Engineer: The target is an MmcQ/YjbR family DNA-binding protein from an unclassified Phenylobacterium.

Target sequence: MTEAEFRALCLSFPDAVEGFNMGSTYFKANGKDLARLLGGGRAYFTGVPVEEVEMLVEAEPGTYWADNHYKNARCVVAQLEPLSAEVARGFLERRFRQVAKKAVLKAWEG

Starting nanobody, numbered sequentially along the chain: QVQLVESGGGLVQAGGSLRLSCAASGYTFSTSEYGWYRQAPGKERELVAGISSDGSFTYYADSVKGRFTISRDNAKNTVYLQMNSLKPEDTAVYYCAAYPGADGEPDYWGQGTQVTVSS

A model of the two together, with the target as the first chain:
């Protein structure tokens, strides 16, 4: 997916906001990171179980990295180009469930 | 009024360690993001480490990764920079900076604390 498509997907979440700091574009819900665009067609996903991070990097090392630059064992960096919107949405929905207020989450799920 | 006060700088031999602290006051600490910048004589100020409001994102410059660790204690309104395996090229004034909003640049800066690493 493109960066523009990823941006639109991040902003589709309730009360999502975009900003920029520390060399990256952030997308936040409830004041907490959903994801970041790092530049160069790369995305930063957080709230990822350590076992899943290890599996993704091992299975698809051309797509995913456990980047030591971002010293967070529960994060993965991904190339957007080979990444489907469906997979990206999966990362974002899990993170949204981790950070959203209960009332917002309930309304979002219907 | 927003204030950021750095401490913990000093003179240290190469290979040594220092821990910098940044005490924040005058606004909501827990919603702000912070960076540690440094400026060596004759050089531009550079971001060396950053931390998001809940700590879920941290950033390190290539020159310091594996040696420096940023952390925060929201109960104490304080950001820390643990600097290990210090090198003479780490010699600089270190500044704490805050990003309280969606702006690309920090809005608030501390006065700085000197770190000098001798060989």
């Amino acid at each position: 997916m493109t960066e523009a498509e990823f941006r639109a997907l991040c902003l589709s979440f309730p009360d999502a906001v975009e900003g920029f700091n520390m060399g990256s574009t952030y997308f936040k819900a409830n004041g907490k990171d959903l994801a970041r665009l790092l530049g160069g067609g790369r995305a930063y996903f957080t709230g990822v179980p350590v076992e899943e991070v290890e599996m993704l990097v091992e299975a698809e090392p051309g797509t995913y990295w456990a980047d030591n630059h971002y010293k967070n064992a529960r994060c993965v960096v991904a190339q957007l180009e080979p990444l489907s919107a469906e997979v990206a949405r999966g990362f974002l929905e899990r993170r949204f469930r981790q950070v959203a207020k209960k009332a917002v989450l309930k309304a979002w799920e219907g | 009024q927003v204030q950021l006060v750095e401490s913990g700088g000093g003179l240290v031999q190469a290979g040594g360690s220092l821990r910098l602290s940044c005490a924040a006051s005058g606004y909501t600490f827990s919603t702000s993001e912070y960076g540690w910048y440094r400026q060596a004589p004759g050089k531009e100020r550079e971001l060396v480490a950053g931390i998001s409001s809940d700590g879920s994102f941290t950033y390190y410059a290539d020159s310091v990764k594996g040696r420096f660790t940023i952390s925060r204690d929201n109960a104490k309104n304080t950001v820390y920079l643990q600097m290990n395996s210090l090198k003479p090229e780490d010699t600089a004034v270190y500044y704490c900076a805050a990003y309280p909003g969606a702006d690309g640049e920090p809005d608030y800066w501390g006065q700085g604390t000197q770190v000098t690493v001798s060989s």

Analyst: All structures and binding effects here are computed predictions, not measurements.

Engineer: Take T to I at position 58 and Y to F at position 59, in the binder's CDR2. Both old residues graze target H69 and Y70; T58 also brushes K71, and Y59 brushes M22. Is that favourable for binding?

Analyst: Favourable, as predicted, and this becomes the reference. I58 keeps the same light contacts, while F59 settles against target M22. Losing the hydroxyl may suit that greasy methionine, though neither substitution is isolated.

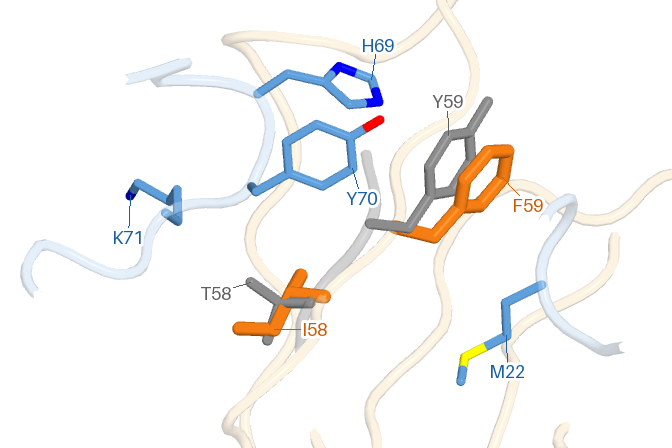
T to I at 58 and Y to F at 59 near target M22, H69, Y70 and K71, with old side chains gray, new ones orange and target residues blue. Only one of the repeated predictions is pictured each time, with dashes for its possible hydrogen bonds; some don't hold up in repeat predictions, and the text doesn't count them.

Engineer: Will D to N at position 54, with G to L at position 101 in CDR3, strengthen engagement? In CDR2, D54 rests against target K32 and forms a salt bridge with R95. G101 skims target Y26.

Analyst: No, far weaker binding is predicted, with no reliable placement of the binder. Asparagine lacks the charge for that bridge, but leucine's bulk could also be responsible.

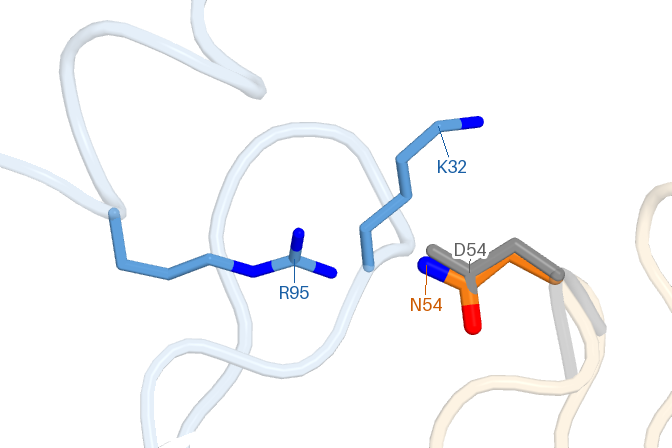
D to N at 54, overlaid on the reference pose, with target K32 and R95.

Engineer: What is expected of F to N at position 57? This CDR2 ring lies against target M22, R36, Y44 and Y70.

Analyst: Likely severely impaired relative to the reference. The binding arrangement becomes uncertain. A small polar amide probably cannot replace the ring's broad nonpolar surface.

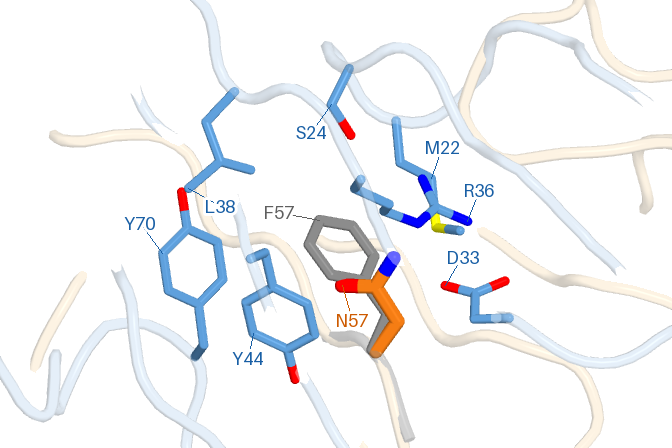
F to N at 57, overlaid on the reference pose, among target M22, R36, Y44 and Y70.

Engineer: I'm thinking about A to P at position 102, a CDR3 residue without lasting target contact. Worth it?

Analyst: Not for binding; no change is expected, so the reference stays. Proline finds no steady partner either, although binder I58 now leans on target Y70.

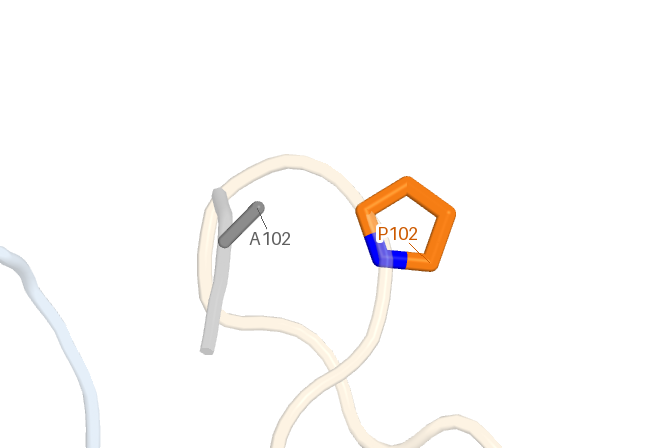
A to P at 102, with the old binder overlaid on the new pose and no target residue close enough to draw.

Engineer: Tell me if D to G at position 54, with F to W at position 57, compromises binding. D54 pairs with target R95, and F57 sits among M22, R36, Y44 and Y70.

Analyst: Yes, badly in the prediction, and no dependable pose emerges. Glycine removes the charge and tryptophan may be too large; either could account for it.

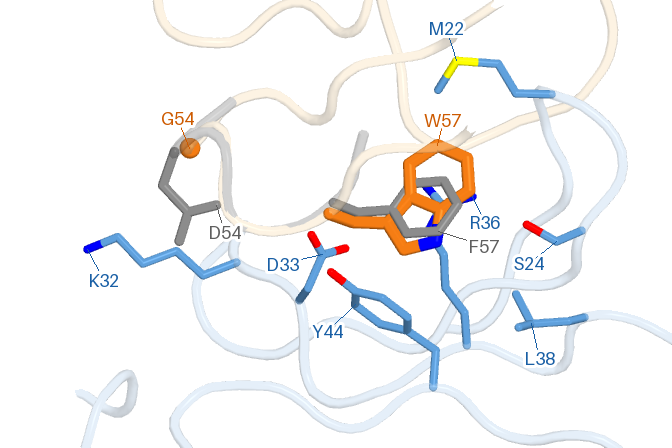
D to G at 54 and F to W at 57, with target M22, K32, R36 and Y44.

Engineer: Are G to Y at position 50 and S to K at position 56 favourable? In CDR2, G50 just reaches target M22. S56 lies against target T46, and its backbone hydrogen-bonds to Y44 and N72.

Analyst: Strongly unfavourable, by prediction. The complex has no convincing arrangement. Tyrosine may crowd M22, or lysine may be repelled by nearby target R95.

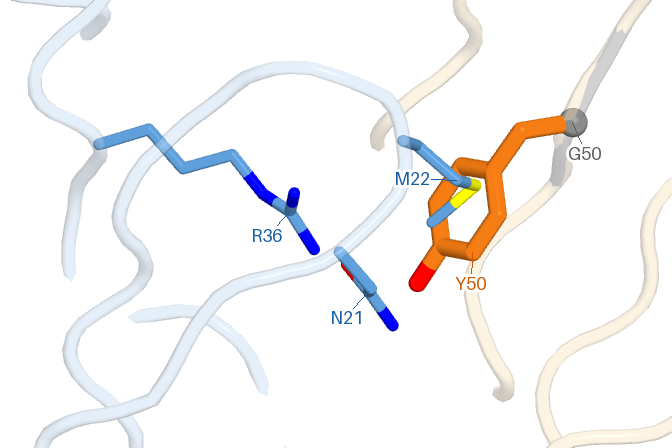
G to Y at 50, overlaid on the reference pose, with target N21, M22 and R36.

Engineer: Will E to D at position 33, in CDR1, let the binder hold more strongly? E33 forms salt bridges with target K28 and R36, hydrogen-bonds to N21, touches M22 and sits near the target's like-charged D33.

Analyst: Yes, stronger binding is predicted, making this the reference. All those contacts persist, and binder A102 gains a backbone-to-backbone hydrogen bond with target F20. The shorter acid may let the binder seat better while still pairing with both positive charges.

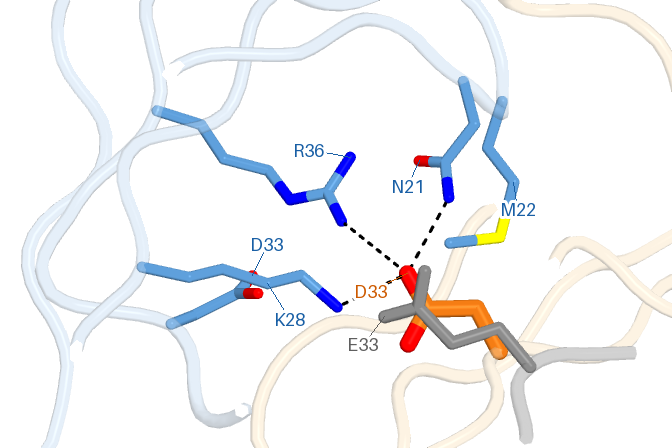
E to D at 33, with target N21, M22, K28, D33 and R36.

Engineer: Report the expected outcome of D to G at position 103. This CDR3 aspartate only brushes target F20.

Analyst: Likely comparable to the reference, and not kept. Glycine brushes F20 too, and binder Y60 gains a backbone hydrogen bond to target H69. The acid seems to contribute little.

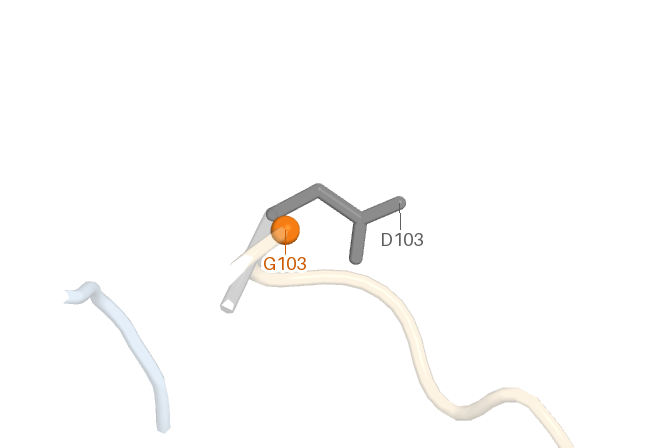
D to G at 103, with no target residue close enough to draw.

Engineer: How about T to K at position 31 with D to E at position 33? In CDR1, T31 grazes target G31, while binder D33 engages target N21, M22, K28 and R36. Worth it?

Analyst: Probably not; binding is predicted to fall. K31 has no steady contact, and binder S53 loses its hydrogen bond to the target G31 backbone. E33 keeps the same partners, but undoing the earlier gain plausibly explains some of the drop.

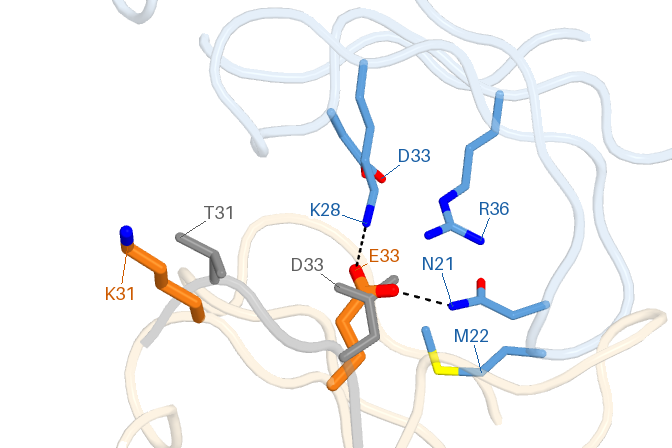
T to K at 31 and D to E at 33, with target N21, M22, K28, D33 and R36.

Engineer: Does S to I at position 52 compromise binding? This CDR2 serine lightly touches target M22, D33 and R36.

Analyst: Yes, a large loss is predicted. Isoleucine presses against target M22 and D33. The two chains' D33 residues separate, but binder S53 loses its bond to target G31. A bulky nonpolar group beside a charged patch probably displaces the loop.

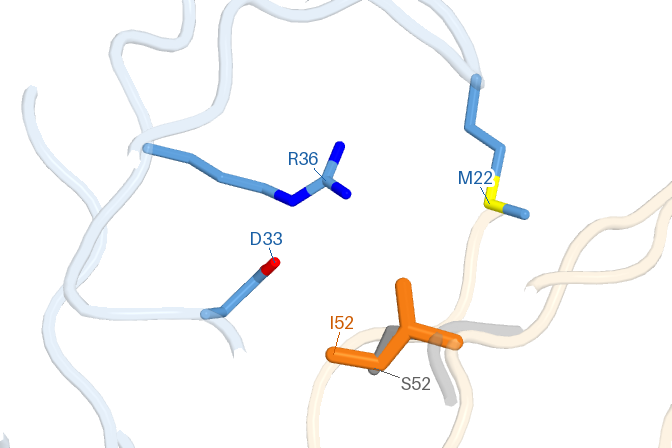
S to I at 52, with target M22, D33 and R36.

Engineer: State whether I to V at position 51 with D to P at position 54 is favourable. In CDR2, I51 skims target M22; D54 contacts target K32 and R95.

Analyst: Very unfavourable in the model. V51 still skims M22, but P54 only grazes K32, and the salt bridge disappears. Binder S52 gains a hydrogen bond to target D33, while the bonds to target G31 and F20 go. Lost charge and a constrained backbone are plausible causes, though valine may contribute.

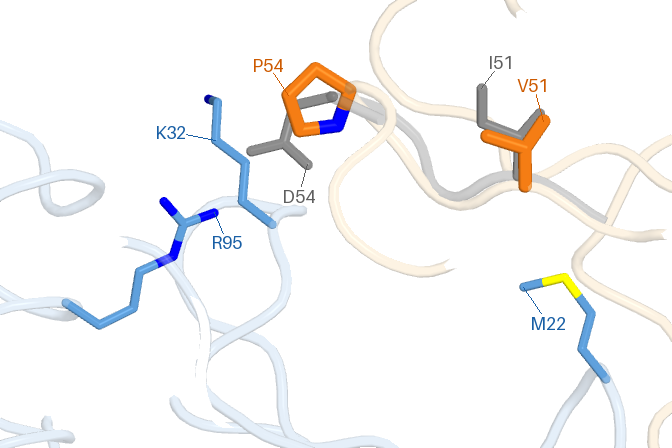
I to V at 51 and D to P at 54, with target M22, K32 and R95.

Engineer: Will T to L at position 31 and S to H at position 56 tighten binding? T31 brushes target G31. S56 now hydrogen-bonds to target R95, bonds through its backbone to Y44 and rests on T46.

Analyst: No, it is expected to weaken. L31 finds no stable contact. H56 keeps the Y44 bond and forms one with T46, but loses R95, which may be a poor trade. Leucine's share is unclear.

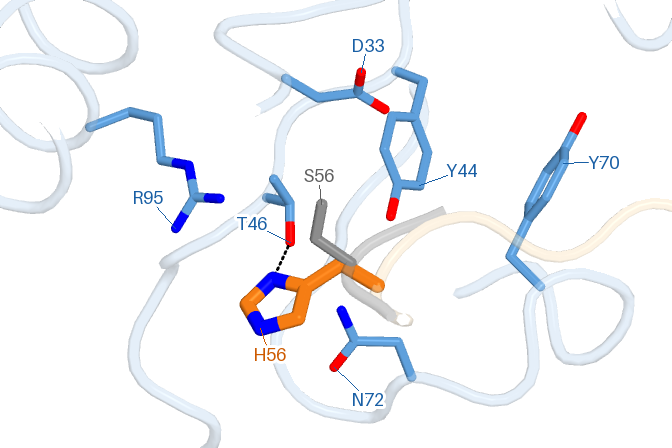
S to H at 56, with target Y44, T46 and R95.

Engineer: What is the forecast for S to N at position 53, whose serine bonds from CDR2 to the target G31 backbone?

Analyst: Likely comparable, so the reference stands. Asparagine makes the same bond, suggesting either small polar residue serves. Binder K65 also comes against target N68.

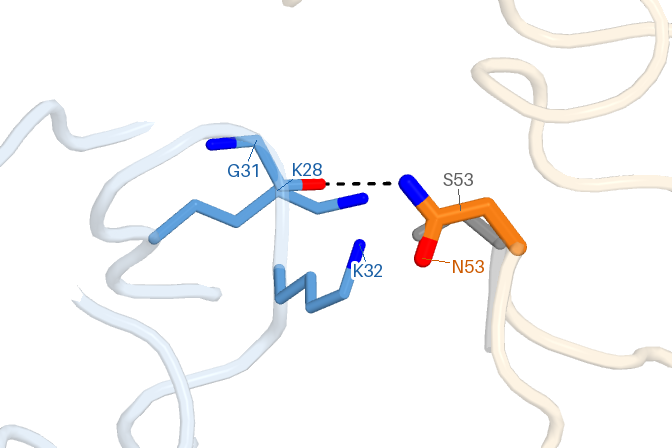
S to N at 53, with target K28, G31 and K32.

Engineer: Consider P to V at position 100 with A to P at position 102, in CDR3. P100 has no persistent target contact, and A102 bonds backbone-to-backbone with target F20. Worth it?

Analyst: Probably, yes. A gain is predicted, and this becomes the reference. V100 makes no steady contact and P102 keeps the bond, so contacts don't explain it. Moving the proline may favour the bound loop shape. P102 alone looks neutral on an earlier reference, which points to valine or the combination.

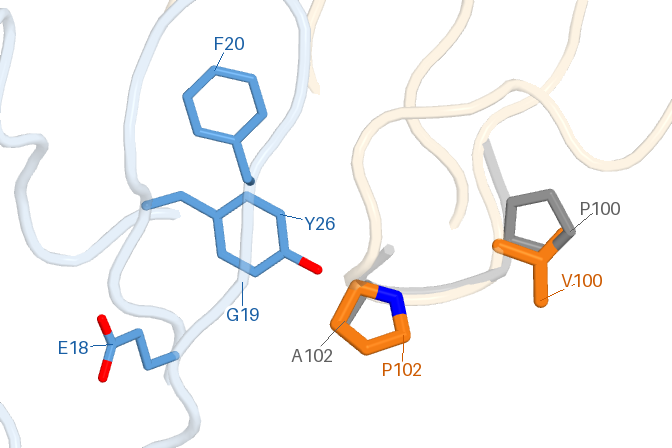
P to V at 100 and A to P at 102, with target E18, G19, F20 and Y26.

Engineer: Tell me if I to L at position 51 compromises binding. I51 has only glancing contact with target M22.

Analyst: Yes, predicted binding drops. Leucine touches M22 just as lightly, and binder S56 even gains a backbone bond to target N72. Contacts offer no explanation; isoleucine's shape may support CDR2 from within.

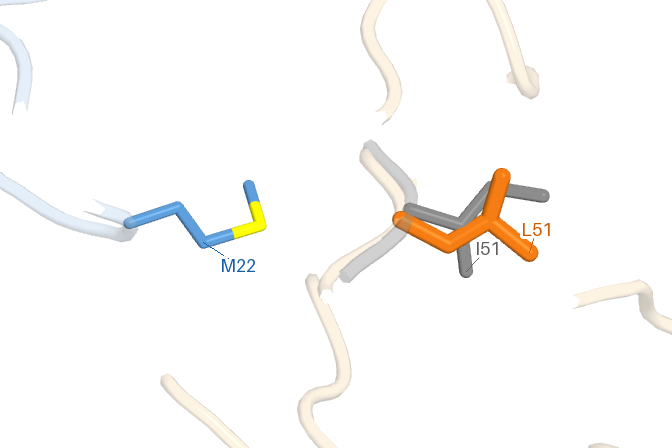
I to L at 51, with target M22.

Engineer: On this reference, is D to G at position 103 favourable or unfavourable? D103 still grazes target F20.

Analyst: Neither; the prediction looks neutral, and D103 stays. Glycine keeps the faint contact, again suggesting a dispensable side chain.

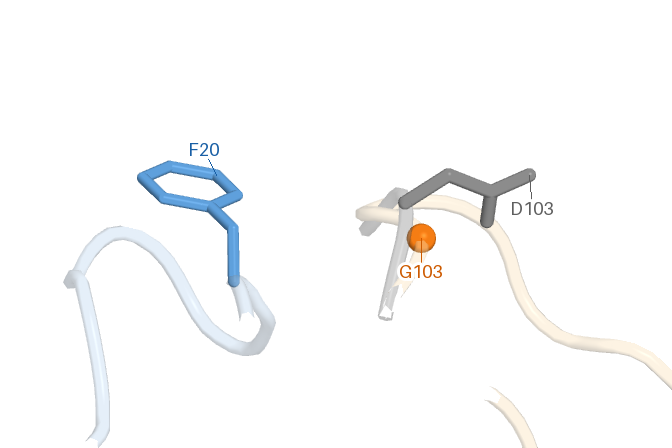
D to G at 103, with target F20.

Engineer: Will G to M at position 50 and F to M at position 59 strengthen engagement? Both currently brush target M22, and F59 also brushes Y70.

Analyst: No, much weaker binding is expected. M50 packs against target M22, while M59 merely grazes it and no longer reaches Y70. As with tyrosine, position 50 may lack room, although losing the ring at 59 could matter too.

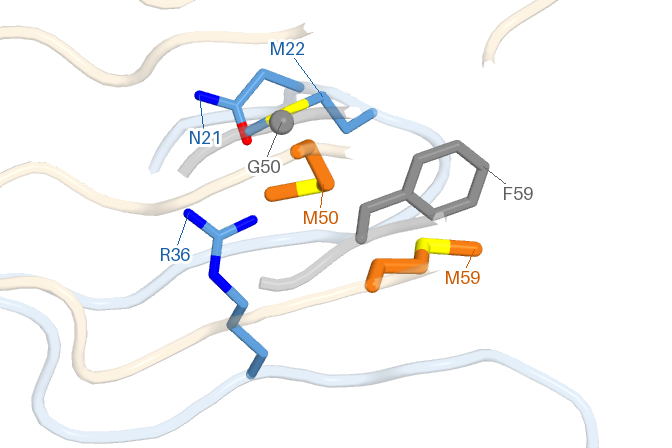
G to M at 50 and F to M at 59, with target N21, M22 and R36.

Engineer: Report the expected outcome of Y to L at position 34, in CDR1, with I to F at position 51. Both old residues skim target M22.

Analyst: Likely impaired relative to the reference. The light contacts remain, while binder S56 gains a backbone bond to target N72 and loses its bond to R95. Altered packing beneath the loops may be responsible, but the two effects cannot be separated.

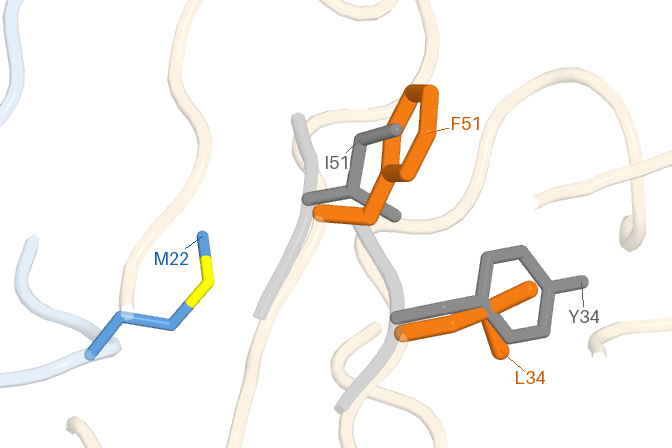
Y to L at 34 and I to F at 51, with target M22.

Engineer: Which design comes out best overall?

Analyst: The one carrying D33, I58, F59, V100 and P102. It is predicted to bind far better than the start, with a confidently modelled interface.

Its sequence: QVQLVESGGGLVQAGGSLRLSCAASGYTFSTSDYGWYRQAPGKERELVAGISSDGSFIFYADSVKGRFTISRDNAKNTVYLQMNSLKPEDTAVYYCAAYVGPDGEPDYWGQGTQVTVSS

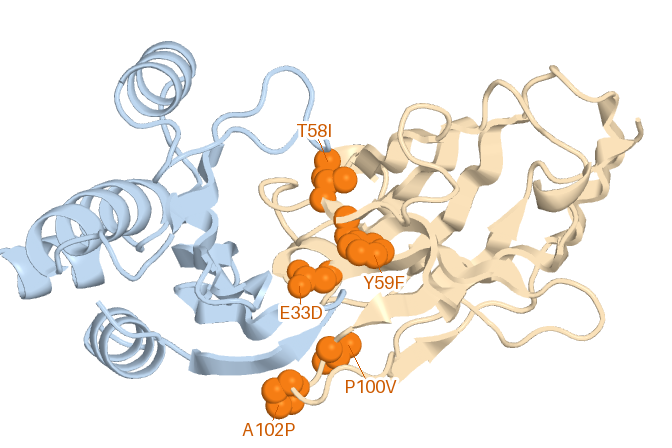
The final complex, with the target pale blue, the binder pale orange and side chains that differ from the start as orange spheres.

Engineer: What does this target want from a binder?

Analyst: The predictions favour nonpolar packing around target M22, supplied by binder L47, F57 and Y99, with F57 also covering target R36, L38 and Y44. They favour acids facing the positive residues: aspartate over glutamate at 33 for target K28 and R36, and probably aspartate at 54 for R95, though that position never changes alone.

Small polar residues suit binder 53 and 56, bonding to target G31 and R95 respectively. At the edges, binder I58 meets target Y70, while Y60 and K65 meet H69. The favoured CDR3 pairs V100 with P102 and bonds to the target F20 backbone through P102 and G104; position 103 tolerates glycine.

The predictions argue against bulk at 52 and probably 50, against replacing F57 or I51, and against removing the charge at 54. Extra contact with target M22 is no advantage in itself when the surrounding loop seems unable to accommodate it.